Designing a nanobody against a Methanosarcina PKD domain-containing protein

The target is a PKD domain-containing protein from Methanosarcina: SSTKQNPTHKYSKAGKYTVTLKVTNAAGSNTVTKSNYITVTGTSQAPVADFWGWPLSGKAPLKVTFTETSKGSPTSWKWDFGDGKSSTEKSPTHTYSAARTYTVKLTATNAAGSSTKTKWNYIKVAK

The starting nanobody, numbered sequentially rather than by an antibody scheme, is: QVQLVESGGGLVQAGGSLRLSCTASGRTSGISEYAWFRQAPGKEREFLATVEVVDGNTYYMDSVKGRFTISRDKGKNTVYLQMDSLKPEDTAVYYCTAFDSGEFGQQYWGQGTQVTVSS

Every structure here, and every verdict on whether a swap helps, hurts or preserves binding, comes from computation rather than measurement.

What does Glu33→Gly do in the nanobody's CDR1? Predicted affinity falls. Glu33 hydrogen-bonds to the target's Trp54 and Ser57 and to the backbone of Leu56 and Ser57, and lies against Pro55 and Leu56. Glycine has no side chain to do this, and the mutant cannot be placed reliably.

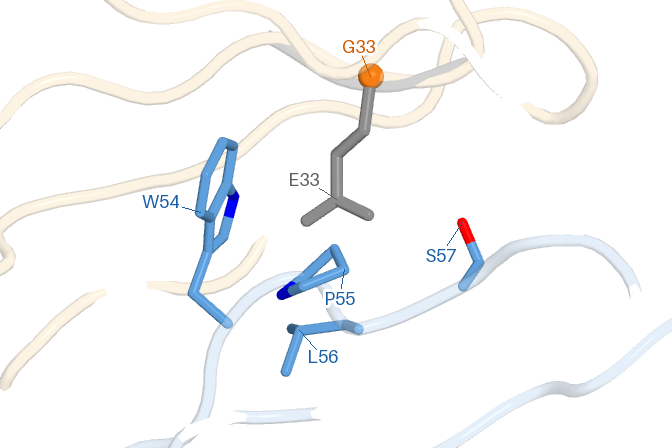
Glu33→Gly overlaid on the earlier pose near Trp54 to Ser57, with the old side chain gray, the new residue orange and the target blue. Each close-up shows one of several predicted models, with close polar atoms joined by dashes; the description keeps to bonds found in a majority of the models.

Would Glu33→Tyr serve at that position? It is computed to be unfavorable, with no trustworthy pose. A bulky ring with one hydroxyl probably cannot reproduce the carboxylate's hydrogen bonds.

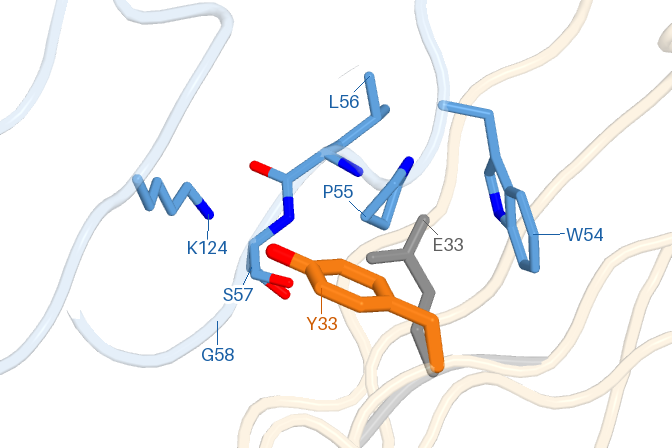
Glu33→Tyr overlaid on the earlier pose near target Trp54 to Gly58.

How does Ser101→Arg fare in CDR3? It is predicted to be damaging. The small serine rests against the target's Gly58, where arginine may be too long, and the binding arrangement becomes uncertain.

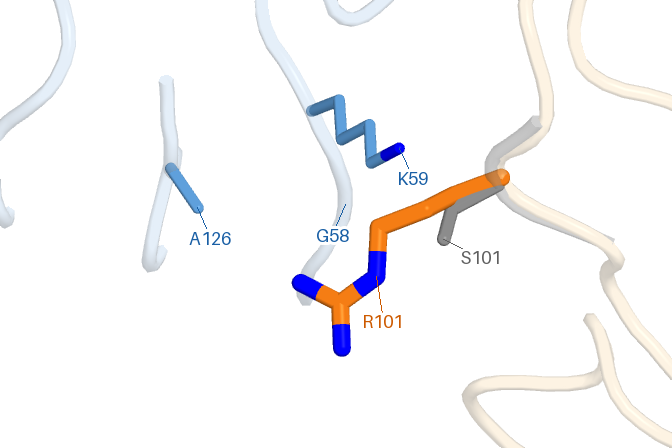
Ser101→Arg overlaid on the earlier pose near target Gly58 and Lys59.

What follows from Glu52→Phe in CDR2 with Phe99→Tyr in CDR3? Predicted affinity rises sharply, and this mutant becomes the current lead. Position 52 trades a salt bridge with the target's Lys124 for packing on Leu56 and Ser57. Tyr99 keeps the old ring's contacts with Trp54, Pro55 and Leu62, while the binder's Glu33 gains packing on Trp54. Covering a leucine may be worth more than an exposed ion pair, but neither swap can be credited alone.

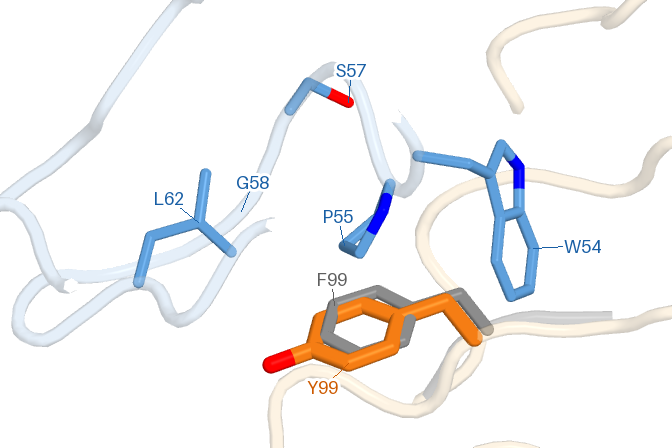
Phe99→Tyr beside target Trp54, Pro55 and Leu62.

What about Thr50→Asp in CDR2? It is computed to be strongly unfavorable, and no dependable pose emerges. Thr50 sits against the target's Leu56, and burying a charge beside that nonpolar side chain is probably costly.

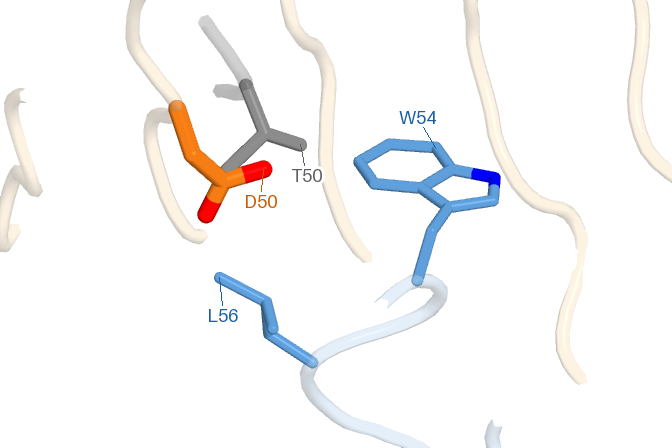
Thr50→Asp beside target Trp54 and Leu56.

How do Phe52→Lys and Tyr99→Thr fare together? Predicted affinity drops steeply. The nanobody adopts another pose, in which Lys52 pairs with the target's Asp50 and Thr99 only grazes Trp52. The new salt bridge apparently cannot replace two rings lying along the target's Trp54 to Ser57 stretch.

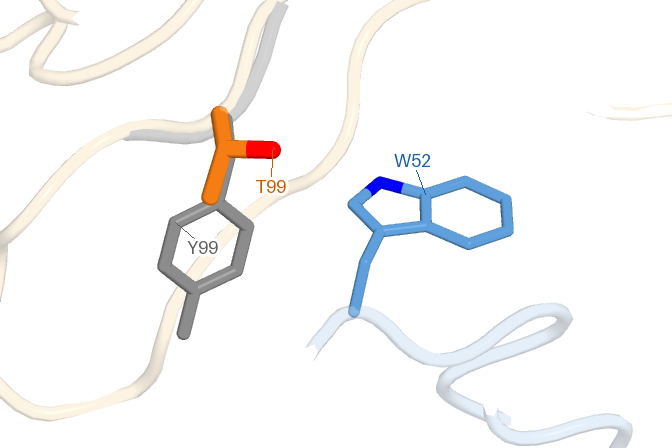
Tyr99→Thr near target Trp52, with the old binder overlaid on the new pose.

What is the effect of Tyr59→Phe in CDR2 with Tyr99→Asn? The pair is predicted to be damaging. The pose shifts, and position 59 leaves the target's Leu56, Tyr122 and hydrogen-bond partner Lys119 for Trp52. Asn99 keeps Trp54 and Pro55 and bonds to the Ser57 backbone, but loses Leu62. The binder's Glu33 also lets go of Pro55 and Leu56, and a new salt bridge from its Asp62 to the target's Lys71 does not rescue the mutant.

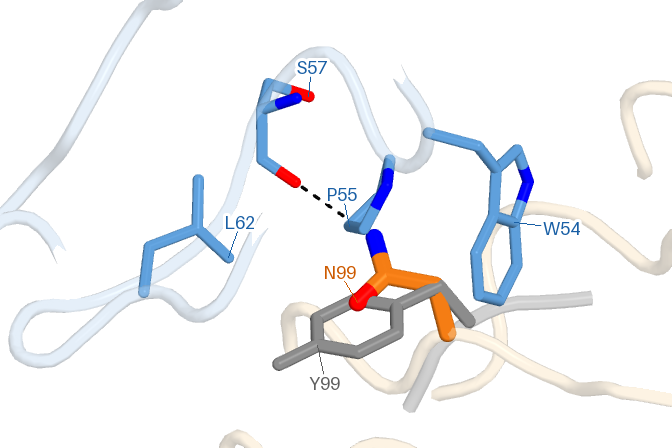
Tyr99→Asn beside target Trp54, Pro55, Ser57 and Leu62.

What does Tyr99→Ala do on its own? It is computed to be highly unfavorable. A methyl group cannot span the target's Trp54, Pro55 and Leu62, and the complex has no clear pose, suggesting that the ring is an anchor.

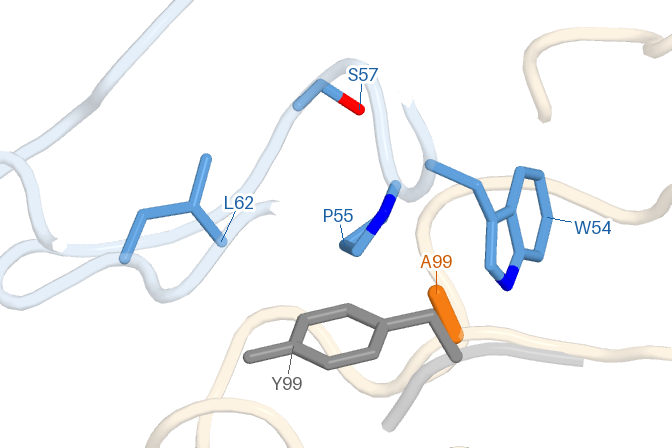
Tyr99→Ala beside target Trp54, Pro55 and Leu62.

And Tyr59→Phe with Thr97→Ser in CDR3? Predicted affinity declines. Phe59 retains the target's Tyr122 but loses Leu56 and, lacking a hydroxyl, the bond to Lys119. Ser97, a methyl smaller than threonine, hardly reaches Trp54. Either loss could outweigh the gains, which include salt bridges from the binder's Asp55 and Asp62 to the target's Lys124 and Lys117, respectively.

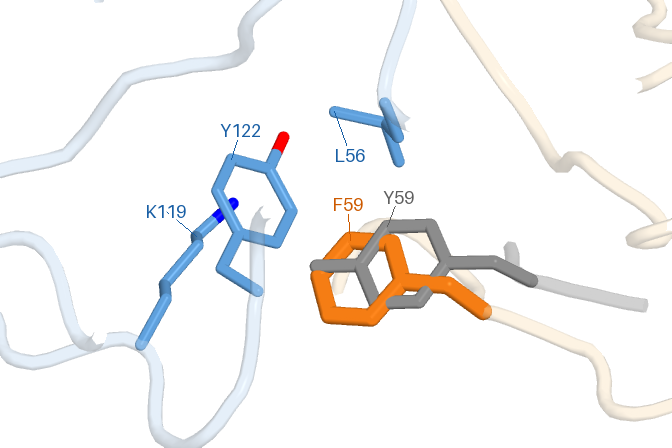
Tyr59→Phe beside target Leu56, Lys119 and Tyr122.

What comes of Ser101→Lys? It is predicted to be severely damaging, with no reliable pose. In the current lead, Ser101 touches the target's Gly58 and Lys59, so a lysine would bring both bulk and a like charge.

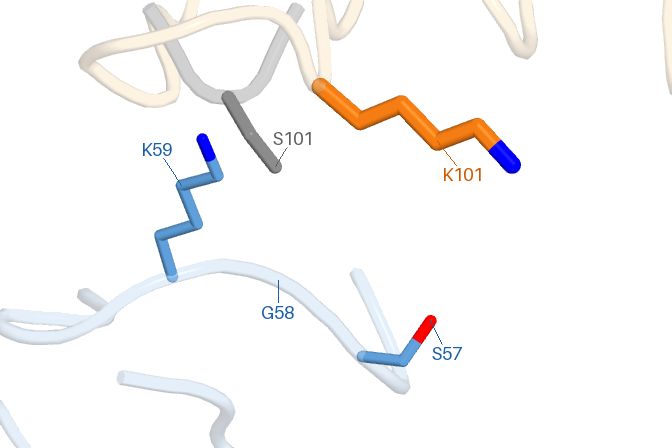
Ser101→Lys beside target Ser57, Gly58 and Lys59.

How does the uncharged Ser101→Tyr compare? Predicted affinity again falls far below the current lead's, and the pose is unresolved. Arginine, lysine and tyrosine are all large, so limited room beside the target's Gly58 is the simplest shared explanation.

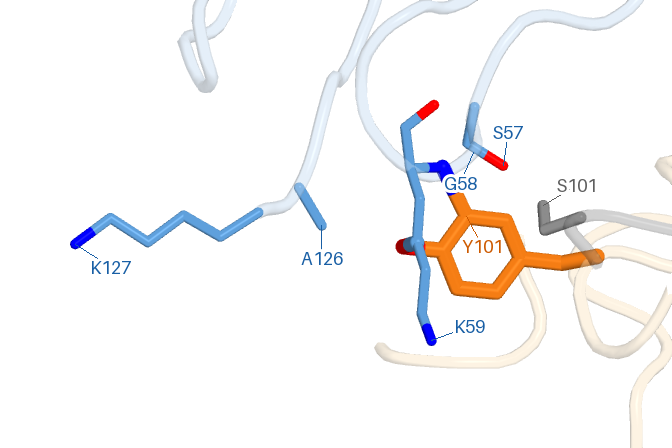
Ser101→Tyr beside target Ser57, Gly58 and Lys59.

What does the hydroxyl added by Phe52→Tyr do? The swap is computed to be very unfavorable. The nanobody docks differently, with Tyr52 touching and hydrogen-bonding to the target's Asp50 instead of covering Leu56 and Ser57. The original site seems to prefer a ring without a polar tip.

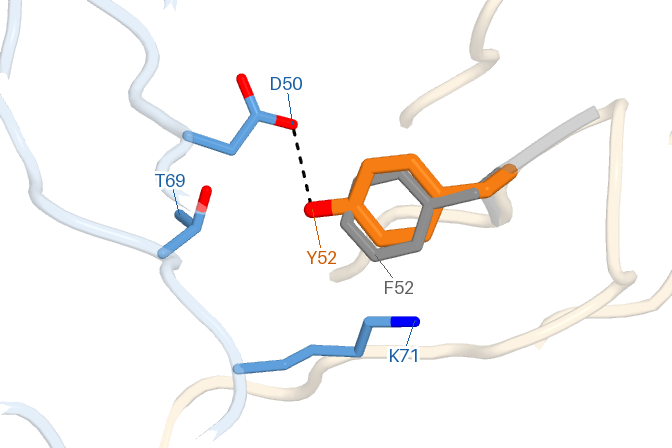
Phe52→Tyr near target Asp50, Thr69 and Lys71, with the old binder overlaid on the new pose.

What happens with Phe52→Arg and Tyr99→Arg? Predicted affinity plunges, and no convincing complex forms. Flexible, charged chains replace the rings on the target's Leu56 and on Trp54, Pro55 and Leu62, probably a poor match for these nonpolar surfaces.

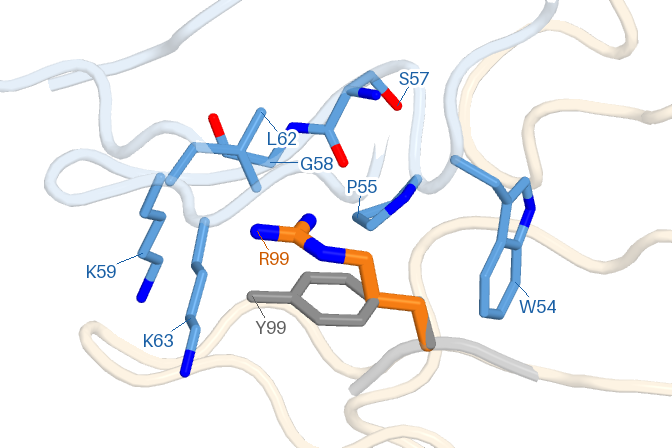
Tyr99→Arg overlaid on the earlier pose near target Trp54, Pro55 and Leu62.

What of Tyr59→Lys with Tyr99→Glu? The combination is predicted to be heavily damaging and leaves the pose undetermined. Lys59 would face the target's Lys119 in place of a hydrogen-bonding ring, and Glu99 would put a charge against Trp54 and Leu62. Either could be responsible.

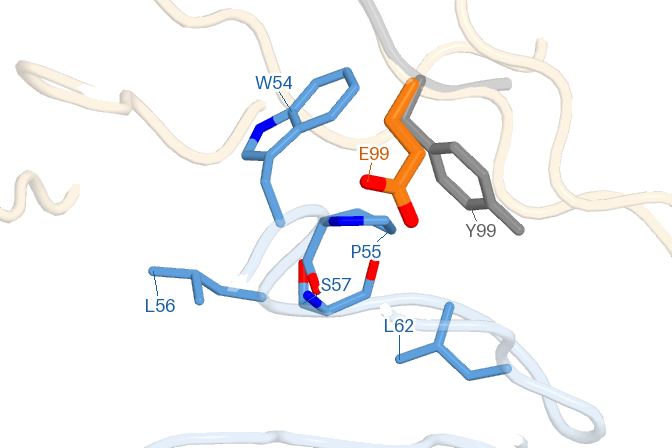
Tyr99→Glu overlaid on the earlier pose near target Trp54, Pro55 and Leu62.

How does Gln107→Thr in CDR3 fare? It is predicted to be highly advantageous, and the current lead now carries it along with Phe52 and Tyr99. Glutamine only packs on the target's Trp54, whereas threonine both packs and hydrogen-bonds there. The binder's Glu33 gives up its own bond to Trp54, and its Asp62 gains a salt bridge to the target's Lys117. A short, branched side chain may hold the tryptophan at less cost in flexibility.

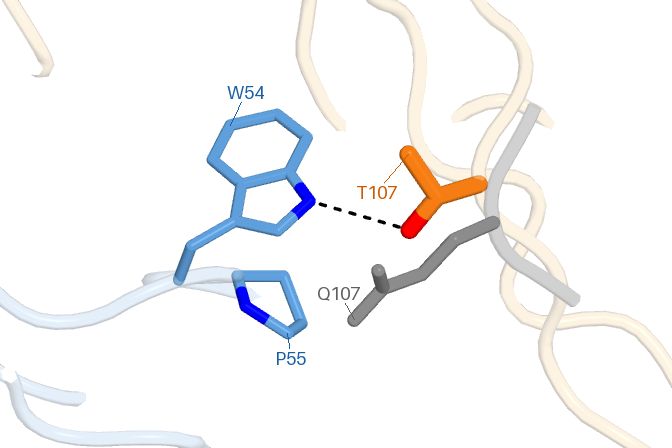
Gln107→Thr beside target Trp54 and Pro55.

What results from Ser32→Arg in CDR1 with Thr107→Asn? Predicted affinity falls a long way. Ser32 makes backbone-involving hydrogen bonds with the target's Ser57, while Arg32 merely brushes Ser57 and Ala126. Asn107 still bonds to Trp54 but no longer packs there, and the binder's Ser101 loses Gly58. The two swaps' shares cannot be separated.

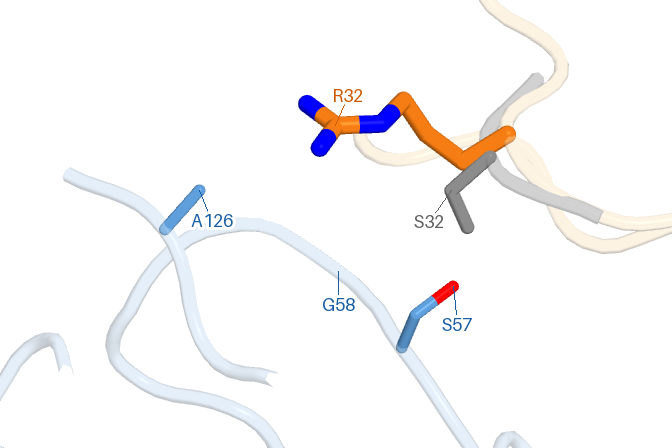
Ser32→Arg beside target Ser57, Gly58 and Ala126.

What does Thr50→Val change? It is predicted to be tolerated, with about the same affinity, and the current lead keeps threonine. Thr50 now only skims the target's Trp54 and Leu56, whereas the similarly shaped valine packs on Leu56. This and other gains may be offset as the binder's Phe47 loses Trp54 and its Tyr59 loses the bond to Lys119.

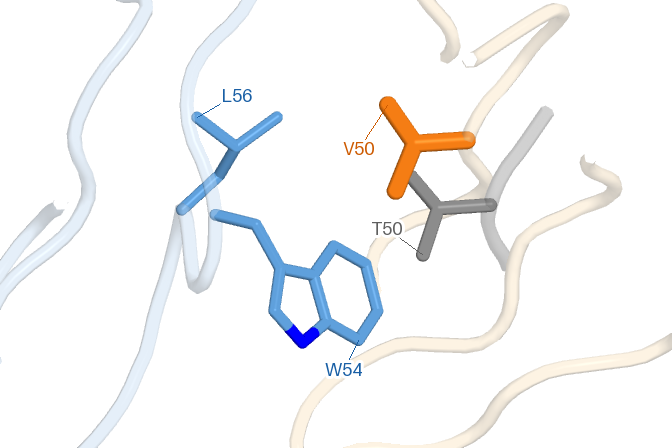
Thr50→Val beside target Trp54 and Leu56.

How do Ala35→Gly in CDR1 and Tyr59→Thr fare? Together they are computed to be unfavorable. Without its methyl, position 35 scarcely meets the target's Trp54. Thr59 keeps Tyr122 but loses Leu56 and Lys119. Both swaps thin the packing, which probably outweighs a new salt bridge from the binder's Asp55 to the target's Lys124.

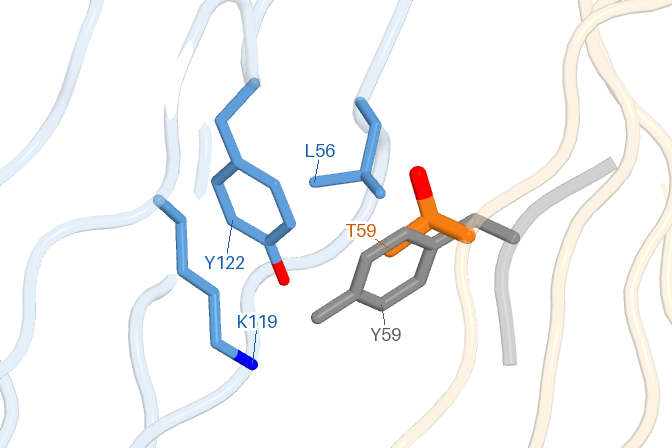
Tyr59→Thr beside target Leu56, Lys119 and Tyr122.

The best design overall carries Glu52→Phe, Phe99→Tyr and Gln107→Thr, with a confidently modelled interface and predicted binding far better than at the start: QVQLVESGGGLVQAGGSLRLSCTASGRTSGISEYAWFRQAPGKEREFLATVFVVDGNTYYMDSVKGRFTISRDKGKNTVYLQMDSLKPEDTAVYYCTAYDSGEFGQTYWGQGTQVTVSS

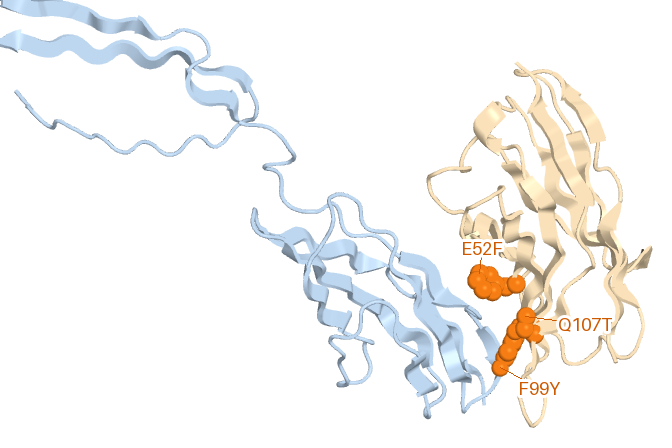
The final complex, with the target pale blue, the binder pale orange and side chains that differ from the start as orange spheres.

The predictions favor a binder that encloses the target's Trp54 and follows the Pro55 to Gly58 stretch beside it. They favor an aromatic ring at binder position 99, spanning Trp54, Pro55 and Leu62, and threonine at 107 for both packing and a hydrogen bond. The binder's Ala35 and Thr97 add close contacts with Trp54, while framework Phe37 and Phe47, never varied, cover both Trp52 and Trp54.

Around the target's Leu56, the preferred binder residues are phenylalanine at 52, a small uncharged threonine or valine at 50, and tyrosine at 59, which also reaches Lys119 and Tyr122. Glu33 and Ser32 supply hydrogen bonds around the target's Ser57, and position 101 is best left small. The evidence for 32, 35, 59 and 97 comes only from paired swaps.

The predictions argue against charges on the nonpolar patch, bulk at 101, a hydroxyl on the ring at 52, and trimming the side chains that touch Trp54. New salt bridges at the rim do not make up for lost central packing in any of these mutants.